# Substitutions in a nanobody designed against a GNAT family acetyltransferase

The target is a GNAT family acetyltransferase from Vibrionaceae.

Target sequence: MPIQPIVETTWLEILSLQEKAYLLVEPESLDVLRDKWLRSPSSCFIYRDGEQLMGYLLAHAWNKDRPPKLFQKLPEATNGNIMFLHDLAVADAALGKGIGSKLINHLVKVSALSGYKKIRLVAVQNSRLFWQKHGFTPVDISVCESYGSDARLMQREILV

Starting nanobody, numbered sequentially rather than by an antibody scheme: EVQLVESGGGLVQPGGSLTLSCAASGSSLVNYDLAWYRQAPGKKRELVAGIDGGGSLKYMDSVKGRFTISRDNAKNSVYLQMNSLRAEDTAVYYCAAQIAELFPSAYWGQGTLVTVSS

All structures and effects of sequence changes here are computed predictions, not measurements.

## A96L and F103M

Both binder positions lie in CDR3, with unknown contacts because the starting design cannot be placed reliably on the target. Do A96L and F103M improve predicted binding?

No, they make it worse. The mutant has no reliable placement either, so contacts offer no explanation. The starting design remains the baseline.

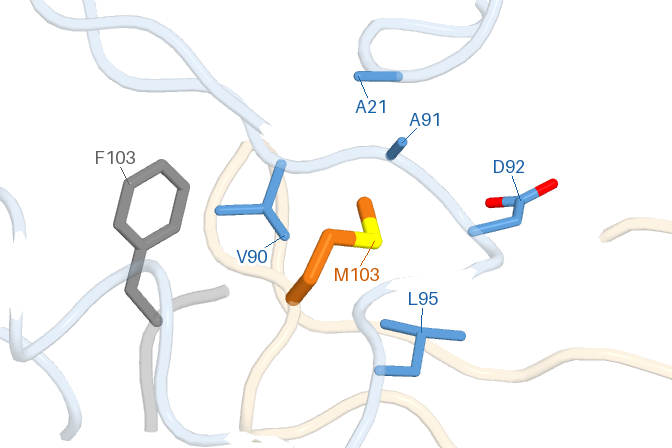
F103M with the old binder overlaid on the new pose: old side chain gray, new orange, and target residues including A21, V90 and L95 blue. Throughout, dashed lines are the polar contacts of just the one model drawn; the text follows the consensus of the predictions, so the two can differ.

## A100G, E101Y and L102F

These CDR3 residues also lack known partners. Were the binder to carry A100G, E101Y and L102F, how would it fare?

Likely worse than the baseline. Added flexibility and aromatic rings yield no dependable pose, leaving the cause open.

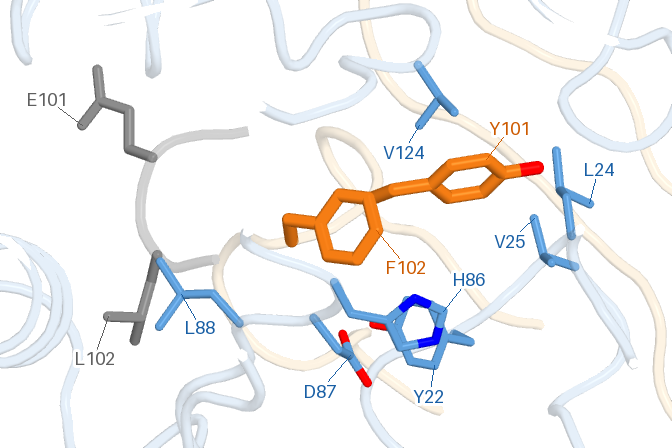
L102F and E101Y near target Y22, H86 and D87, with the old binder overlaid on the new pose.

## I99V and P104S

I99V shortens a CDR3 side chain and P104S removes a backbone ring, both at sites with unknown contacts. Do they weaken predicted binding?

Yes, they do. The pose stays uncertain, and neither substitution can be blamed alone.

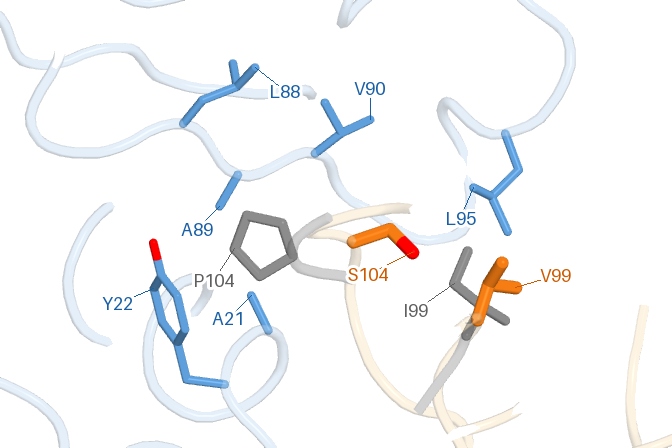
P104S and I99V near target A21, Y22 and V90.

## Q98N

Binder Q98, in CDR3, has no assignable contacts. If Q98N shortened it by a methylene, would binding suffer?

No, it is expected to hold about steady. Keeping the amide may make this a mild change, though the pose remains unresolved. The baseline keeps Q98.

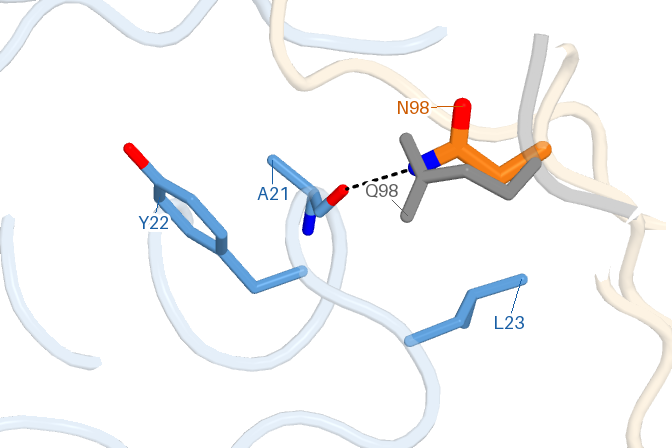
Q98N near target A21, Y22 and L23.

## A96D

Binder A96 sits at the base of CDR3, its partners still undefined. Does A96D improve predicted binding?

No, it makes it worse, again without a trustworthy pose. The position may have little tolerance for extra size or charge.

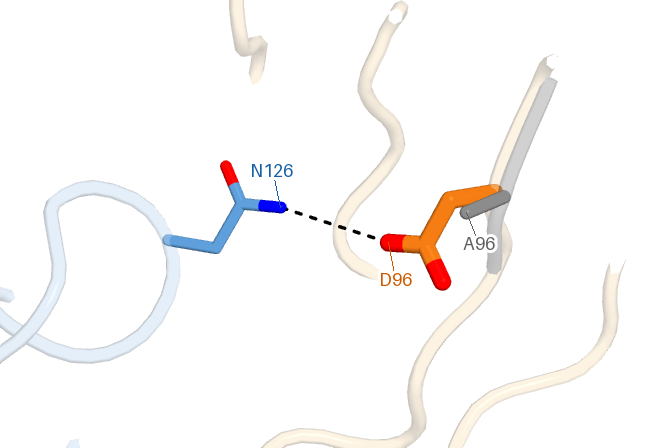
A96D and target N126, with the old binder overlaid on the new pose.

## P104K

Binder P104 constrains the CDR3 backbone and has no established contacts. With P104K, how would the binder fare?

Likely better, and this mutant becomes the baseline. A credible pose appears, with K104 lying against target A21, Y22 and A89 and forming backbone-to-backbone hydrogen bonds with target L88 and V90. Lysine has the backbone NH that proline lacks, which plausibly permits this pairing.

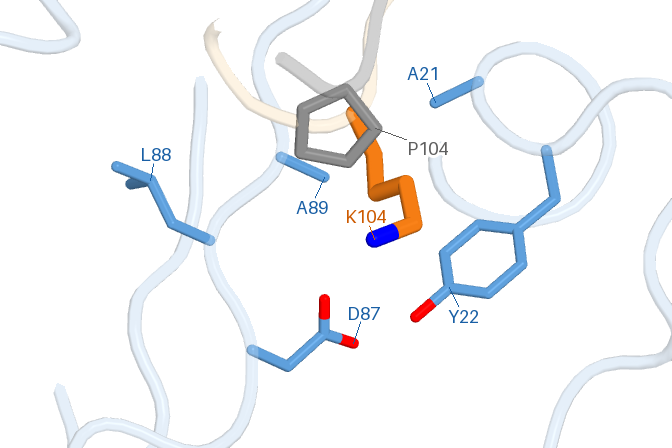
P104K near target A21, Y22, L88 and A89.

## L34V, K104W and S105W

Binder L34, in CDR1, grazes target L24. K104 makes the backbone pairing, while its neighbor S105 bonds to the target's V90 backbone and rests against V90 and L95. Do L34V, K104W and S105W weaken predicted binding?

Yes, severely, and the pose becomes unreliable. Adjacent tryptophans may crowd the paired backbones, although L34V could contribute.

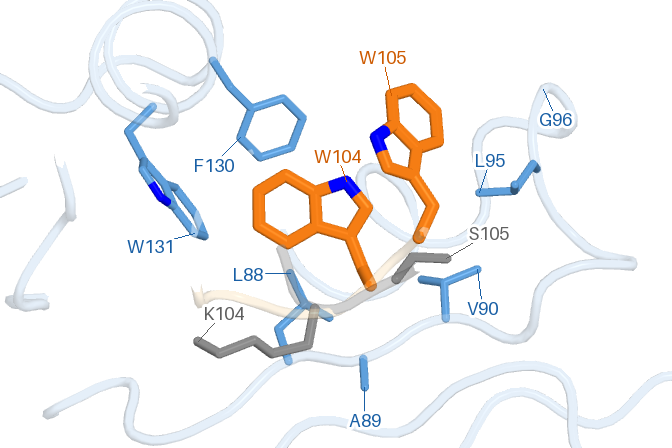
K104W and S105W near target L88, V90 and L95.

## L102V, K104W and S105M

In CDR3, L102 lightly contacts target S127 and W131, while K104 and S105 hold the stretch around target V90. If L102V, K104W and S105M were made, would binding suffer?

Yes, it is predicted to suffer, with no clear pose remaining. Tryptophan at 104 is again a suspect, but it is not isolated here.

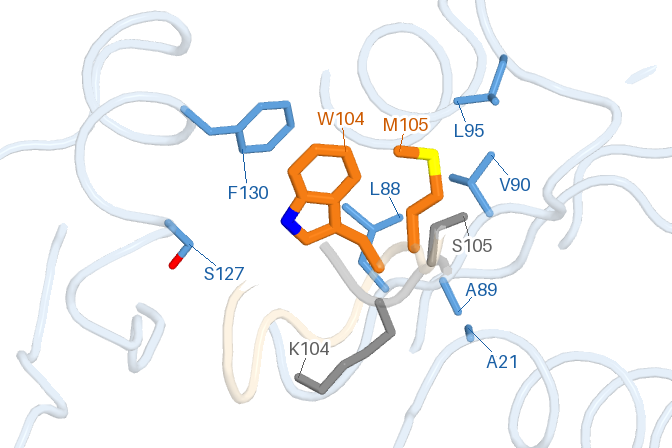
K104W and S105M near target A21, A89 and V90.

## A35W, S105V and Y107H

Binder A35, in CDR1, brushes target L24. In CDR3, S105 bonds to target V90, and both it and Y107 lean on target L95. Do A35W, S105V and Y107H improve predicted binding?

No, they make it much worse, and no dependable placement survives. Bulk at 35, the lost serine hydroxyl or poorer cover of target L95 could each be responsible.

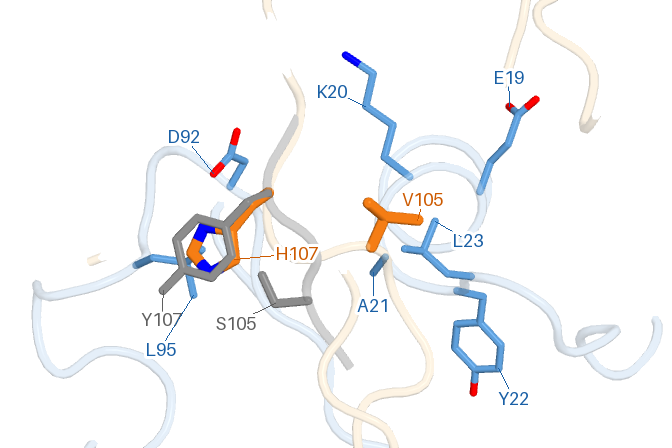
S105V and Y107H near target K20, D92 and L95, with the mutant overlaid on the earlier pose.

## D52E and E101G

Binder D52, in CDR2, just reaches target L24, and E101, in CDR3, rests on target S127. Were the binder to carry D52E and E101G, how would it fare?

Likely better, so both join the baseline. E52 still skims target L24, and G101 only grazes target V124. Binder Y37 gains a hydrogen bond to the target's L23 backbone and L102 meets target D87, while S105 loosens from target V90 and L95. Glycine may let the loop settle differently, but the two substitutions cannot be separated.

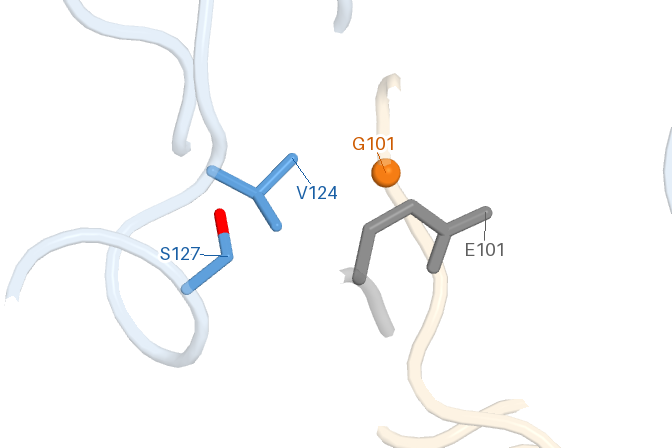
E101G near target V124 and S127.

## K104P

Binder K104 still contacts target A21, Y22 and A89 and pairs with target L88 and V90. Does K104P weaken predicted binding?

Yes, it does. Proline keeps target A21, Y22 and the V90 bond, but loses A89 and the L88 bond, as its missing NH would suggest. Binder S105 regains its hold on target V90 and L95, but binder A35 and Y37 lose interactions with target L23, and L102 leaves target L85. This lone substitution supports the importance of the backbone pairing.

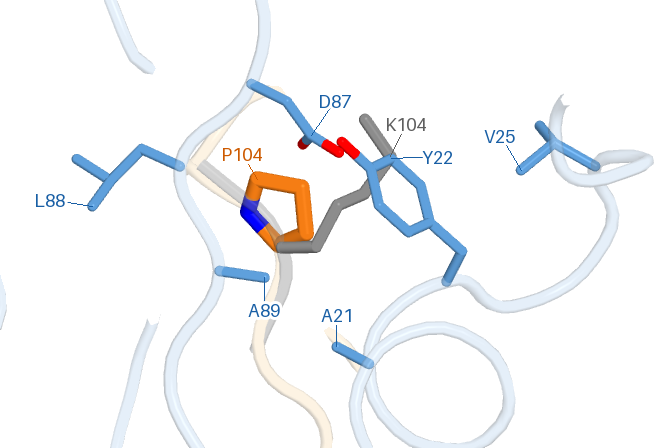
K104P near target Y22, L88 and A89.

## I51Y, S105G and A106L

All three binder residues make glancing contacts: I51 in CDR2 with target L24, and S105 and A106 in CDR3 around target A21 and L95. If I51Y, S105G and A106L were made, would binding suffer?

Yes, predicted binding falls sharply and the pose becomes uncertain. Light contact need not mean spare room: the larger side chains may not fit, or glycine may slacken the loop.

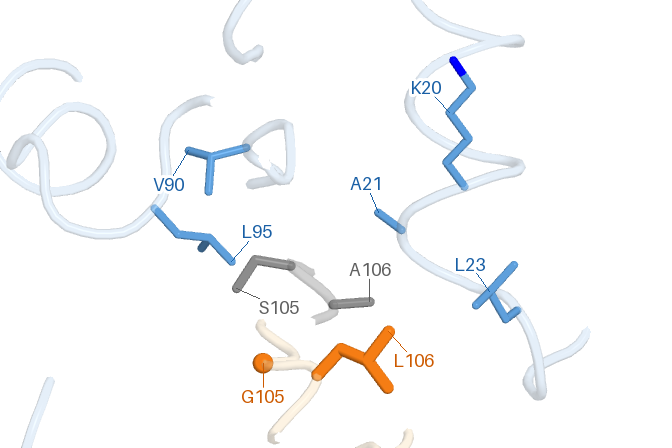
A106L and S105G near target K20, A21 and L95.

## G101K, L102H and K104P

In CDR3, G101 skims target V124, L102 nestles among target L85, H86, D87, L121 and W131, and K104 pairs with the target backbone. Do G101K, L102H and K104P improve predicted binding?

No, they make it worse. K101 only brushes target N126, S127 and F130, and H102 rests on F130 instead of leucine's partners. P104 keeps target Y22 and the V90 bond, but not the L88 bond. Binder S105 and A106 gain packing, while A35 and Y37 lose interactions with target L23. Proline alone was already unfavorable, and polar histidine may also suit the largely hydrophobic pocket poorly.

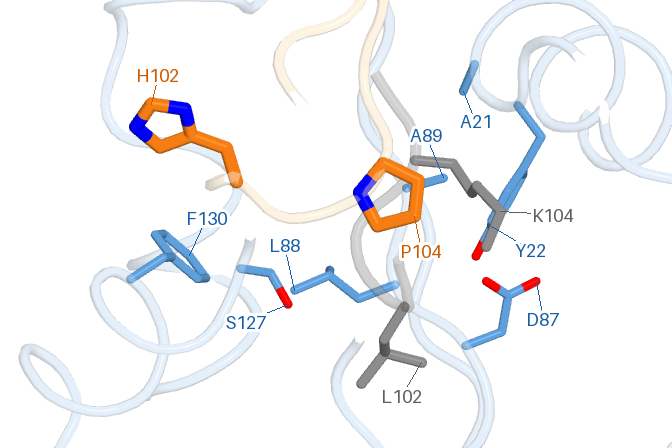
K104P and L102H near target Y22, L88 and F130.

## A96M

In the baseline, binder A96 sits against target L23. With A96M, how would the binder fare?

Likely far worse, with no convincing pose. Methionine is also nonpolar, so size is the probable problem. That fits the earlier losses with aspartate and, alongside another substitution, leucine.

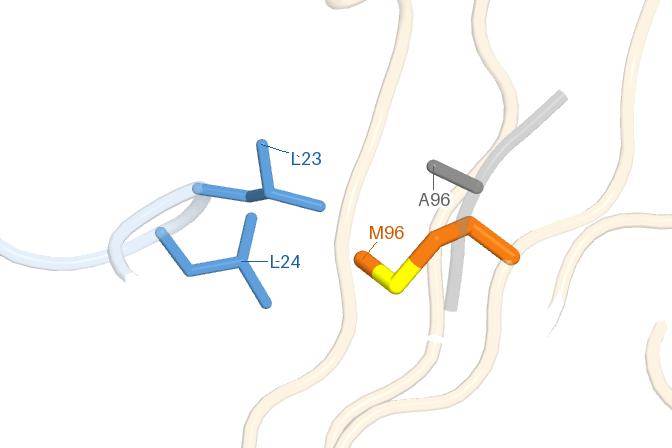
A96M near target L23 and L24.

## D33E, I99H and A106Q

Binder D33, in CDR1, lies against target L24. In CDR3, I99 meets target N126, and A106 grazes target K20, A21, D92 and L95. Do D33E, I99H and A106Q weaken predicted binding?

Yes, greatly. Each side chain grows, which may disturb a close fit, but there is no reliable pose to show which matters.

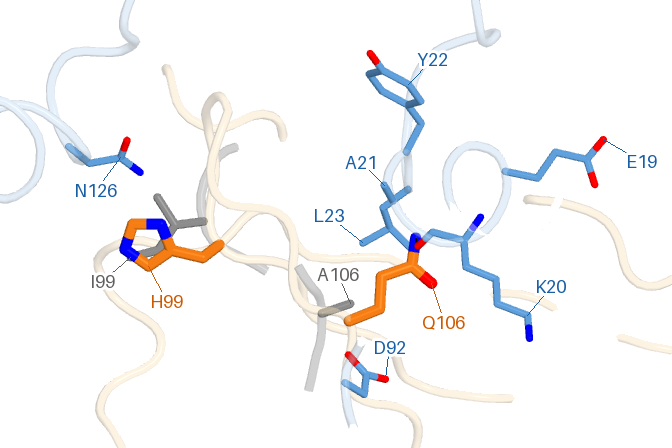
A106Q and I99H near target K20, D92 and N126.

## G50A and K104R

Binder G50, in CDR2, just reaches target L24, while K104 fits against target A21, Y22 and A89. If G50A and K104R were made, would binding suffer?

Yes, it is expected to suffer badly, and the placement becomes doubtful. Keeping the positive charge is not enough. Arginine's broader tip or the new methyl at 50 may lack room.

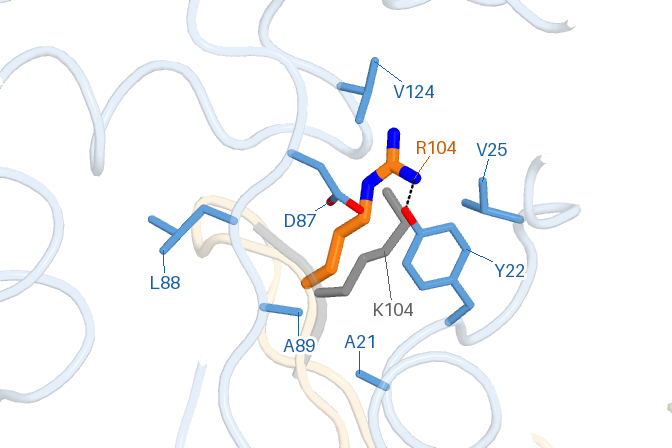
K104R near target Y22, V25 and D87.

## K58Y, A100R and F103M

Binder K58, in CDR2, bonds to the target's L24 backbone. In CDR3, A100 brushes target V124, and F103 contacts target L88, V90, G100 and F130. Do K58Y, A100R and F103M improve predicted binding?

Yes, and all three enter the baseline. Y58 has no consistent contact, R100 grazes target L24 and V124, and M103 retains target L88, V90 and F130. Binder L102 loses its packing against target D87. These contacts do not explain the gain. Flexible methionine might fit better, but F103M also appeared in the unfavorable first mutant and cannot take the credit alone.

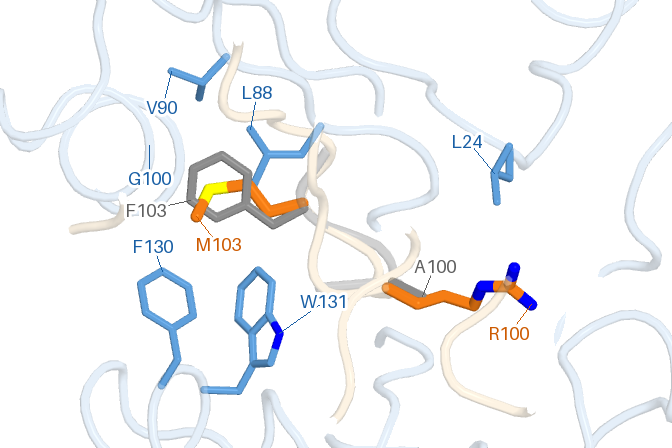
F103M and A100R near target L24, L88, V90 and F130.

## E52T and K104P

Binder E52 skims target L24, and K104 now adds target V25 to its earlier contacts. Were the binder to carry E52T and K104P, how would it fare?

Likely far worse than the baseline. T52 still grazes target L24, and P104 touches target A21, Y22 and A89, but the backbone pairing disappears. Binder M103 leaves target V90, and Y107 leaves target L95. New packing by binder Q98, I99 and L102 does not compensate, nor does separating binder R45 from the similarly charged target K20. The lost pairing is the likeliest cause, though E52T may contribute.

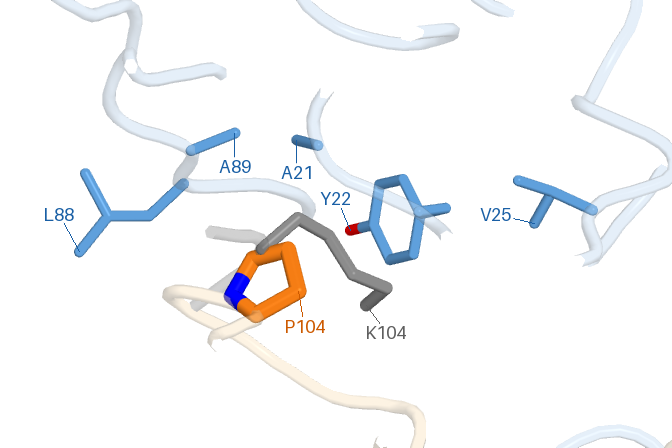
K104P near target A21, Y22, V25 and L88.

## P104K, D52E, E101G, K58Y, A100R and F103M together

The best design carries these six substitutions. It is predicted to bind far better than the start, with moderate confidence in its interface.

Final sequence: EVQLVESGGGLVQPGGSLTLSCAASGSSLVNYDLAWYRQAPGKKRELVAGIEGGGSLYYMDSVKGRFTISRDNAKNSVYLQMNSLRAEDTAVYYCAAQIRGLMKSAYWGQGTLVTVSS

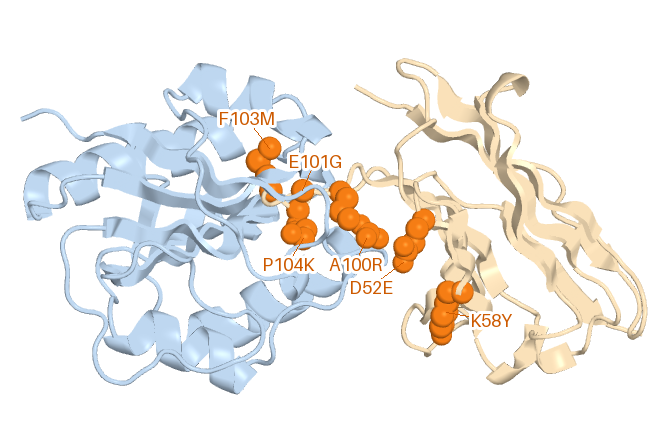
The whole final complex, with the target pale blue, the binder pale orange and substituted side chains as orange spheres.

## What this target wants

The predictions favor a CDR3 that pairs its backbone with target L88 and V90. Lysine is the best residue tried at binder position 104, offering a backbone NH and a slender chain against target A21, Y22, V25 and A89. Beside it, nonpolar side chains are favored: L102 against target L85, L121 and W131, and M103 against target L88, V90 and F130. Small S105 and aromatic Y107 cover target V90 and L95, respectively.

The target's L23 and L24 form a second anchor. Binder A35, Y37, A96, Q98 and W108 surround L23, with Y37, Q98 and W108 also bonding to nearby target backbone, while binder D33 and L47 flank L24.

The clearest things to avoid are proline at binder position 104 and residues larger than alanine at 96. Less certainly, since the evidence comes from combined substitutions, the predictions favor glycine at 101 and disfavor added bulk at 35, 50 and 104 to 106.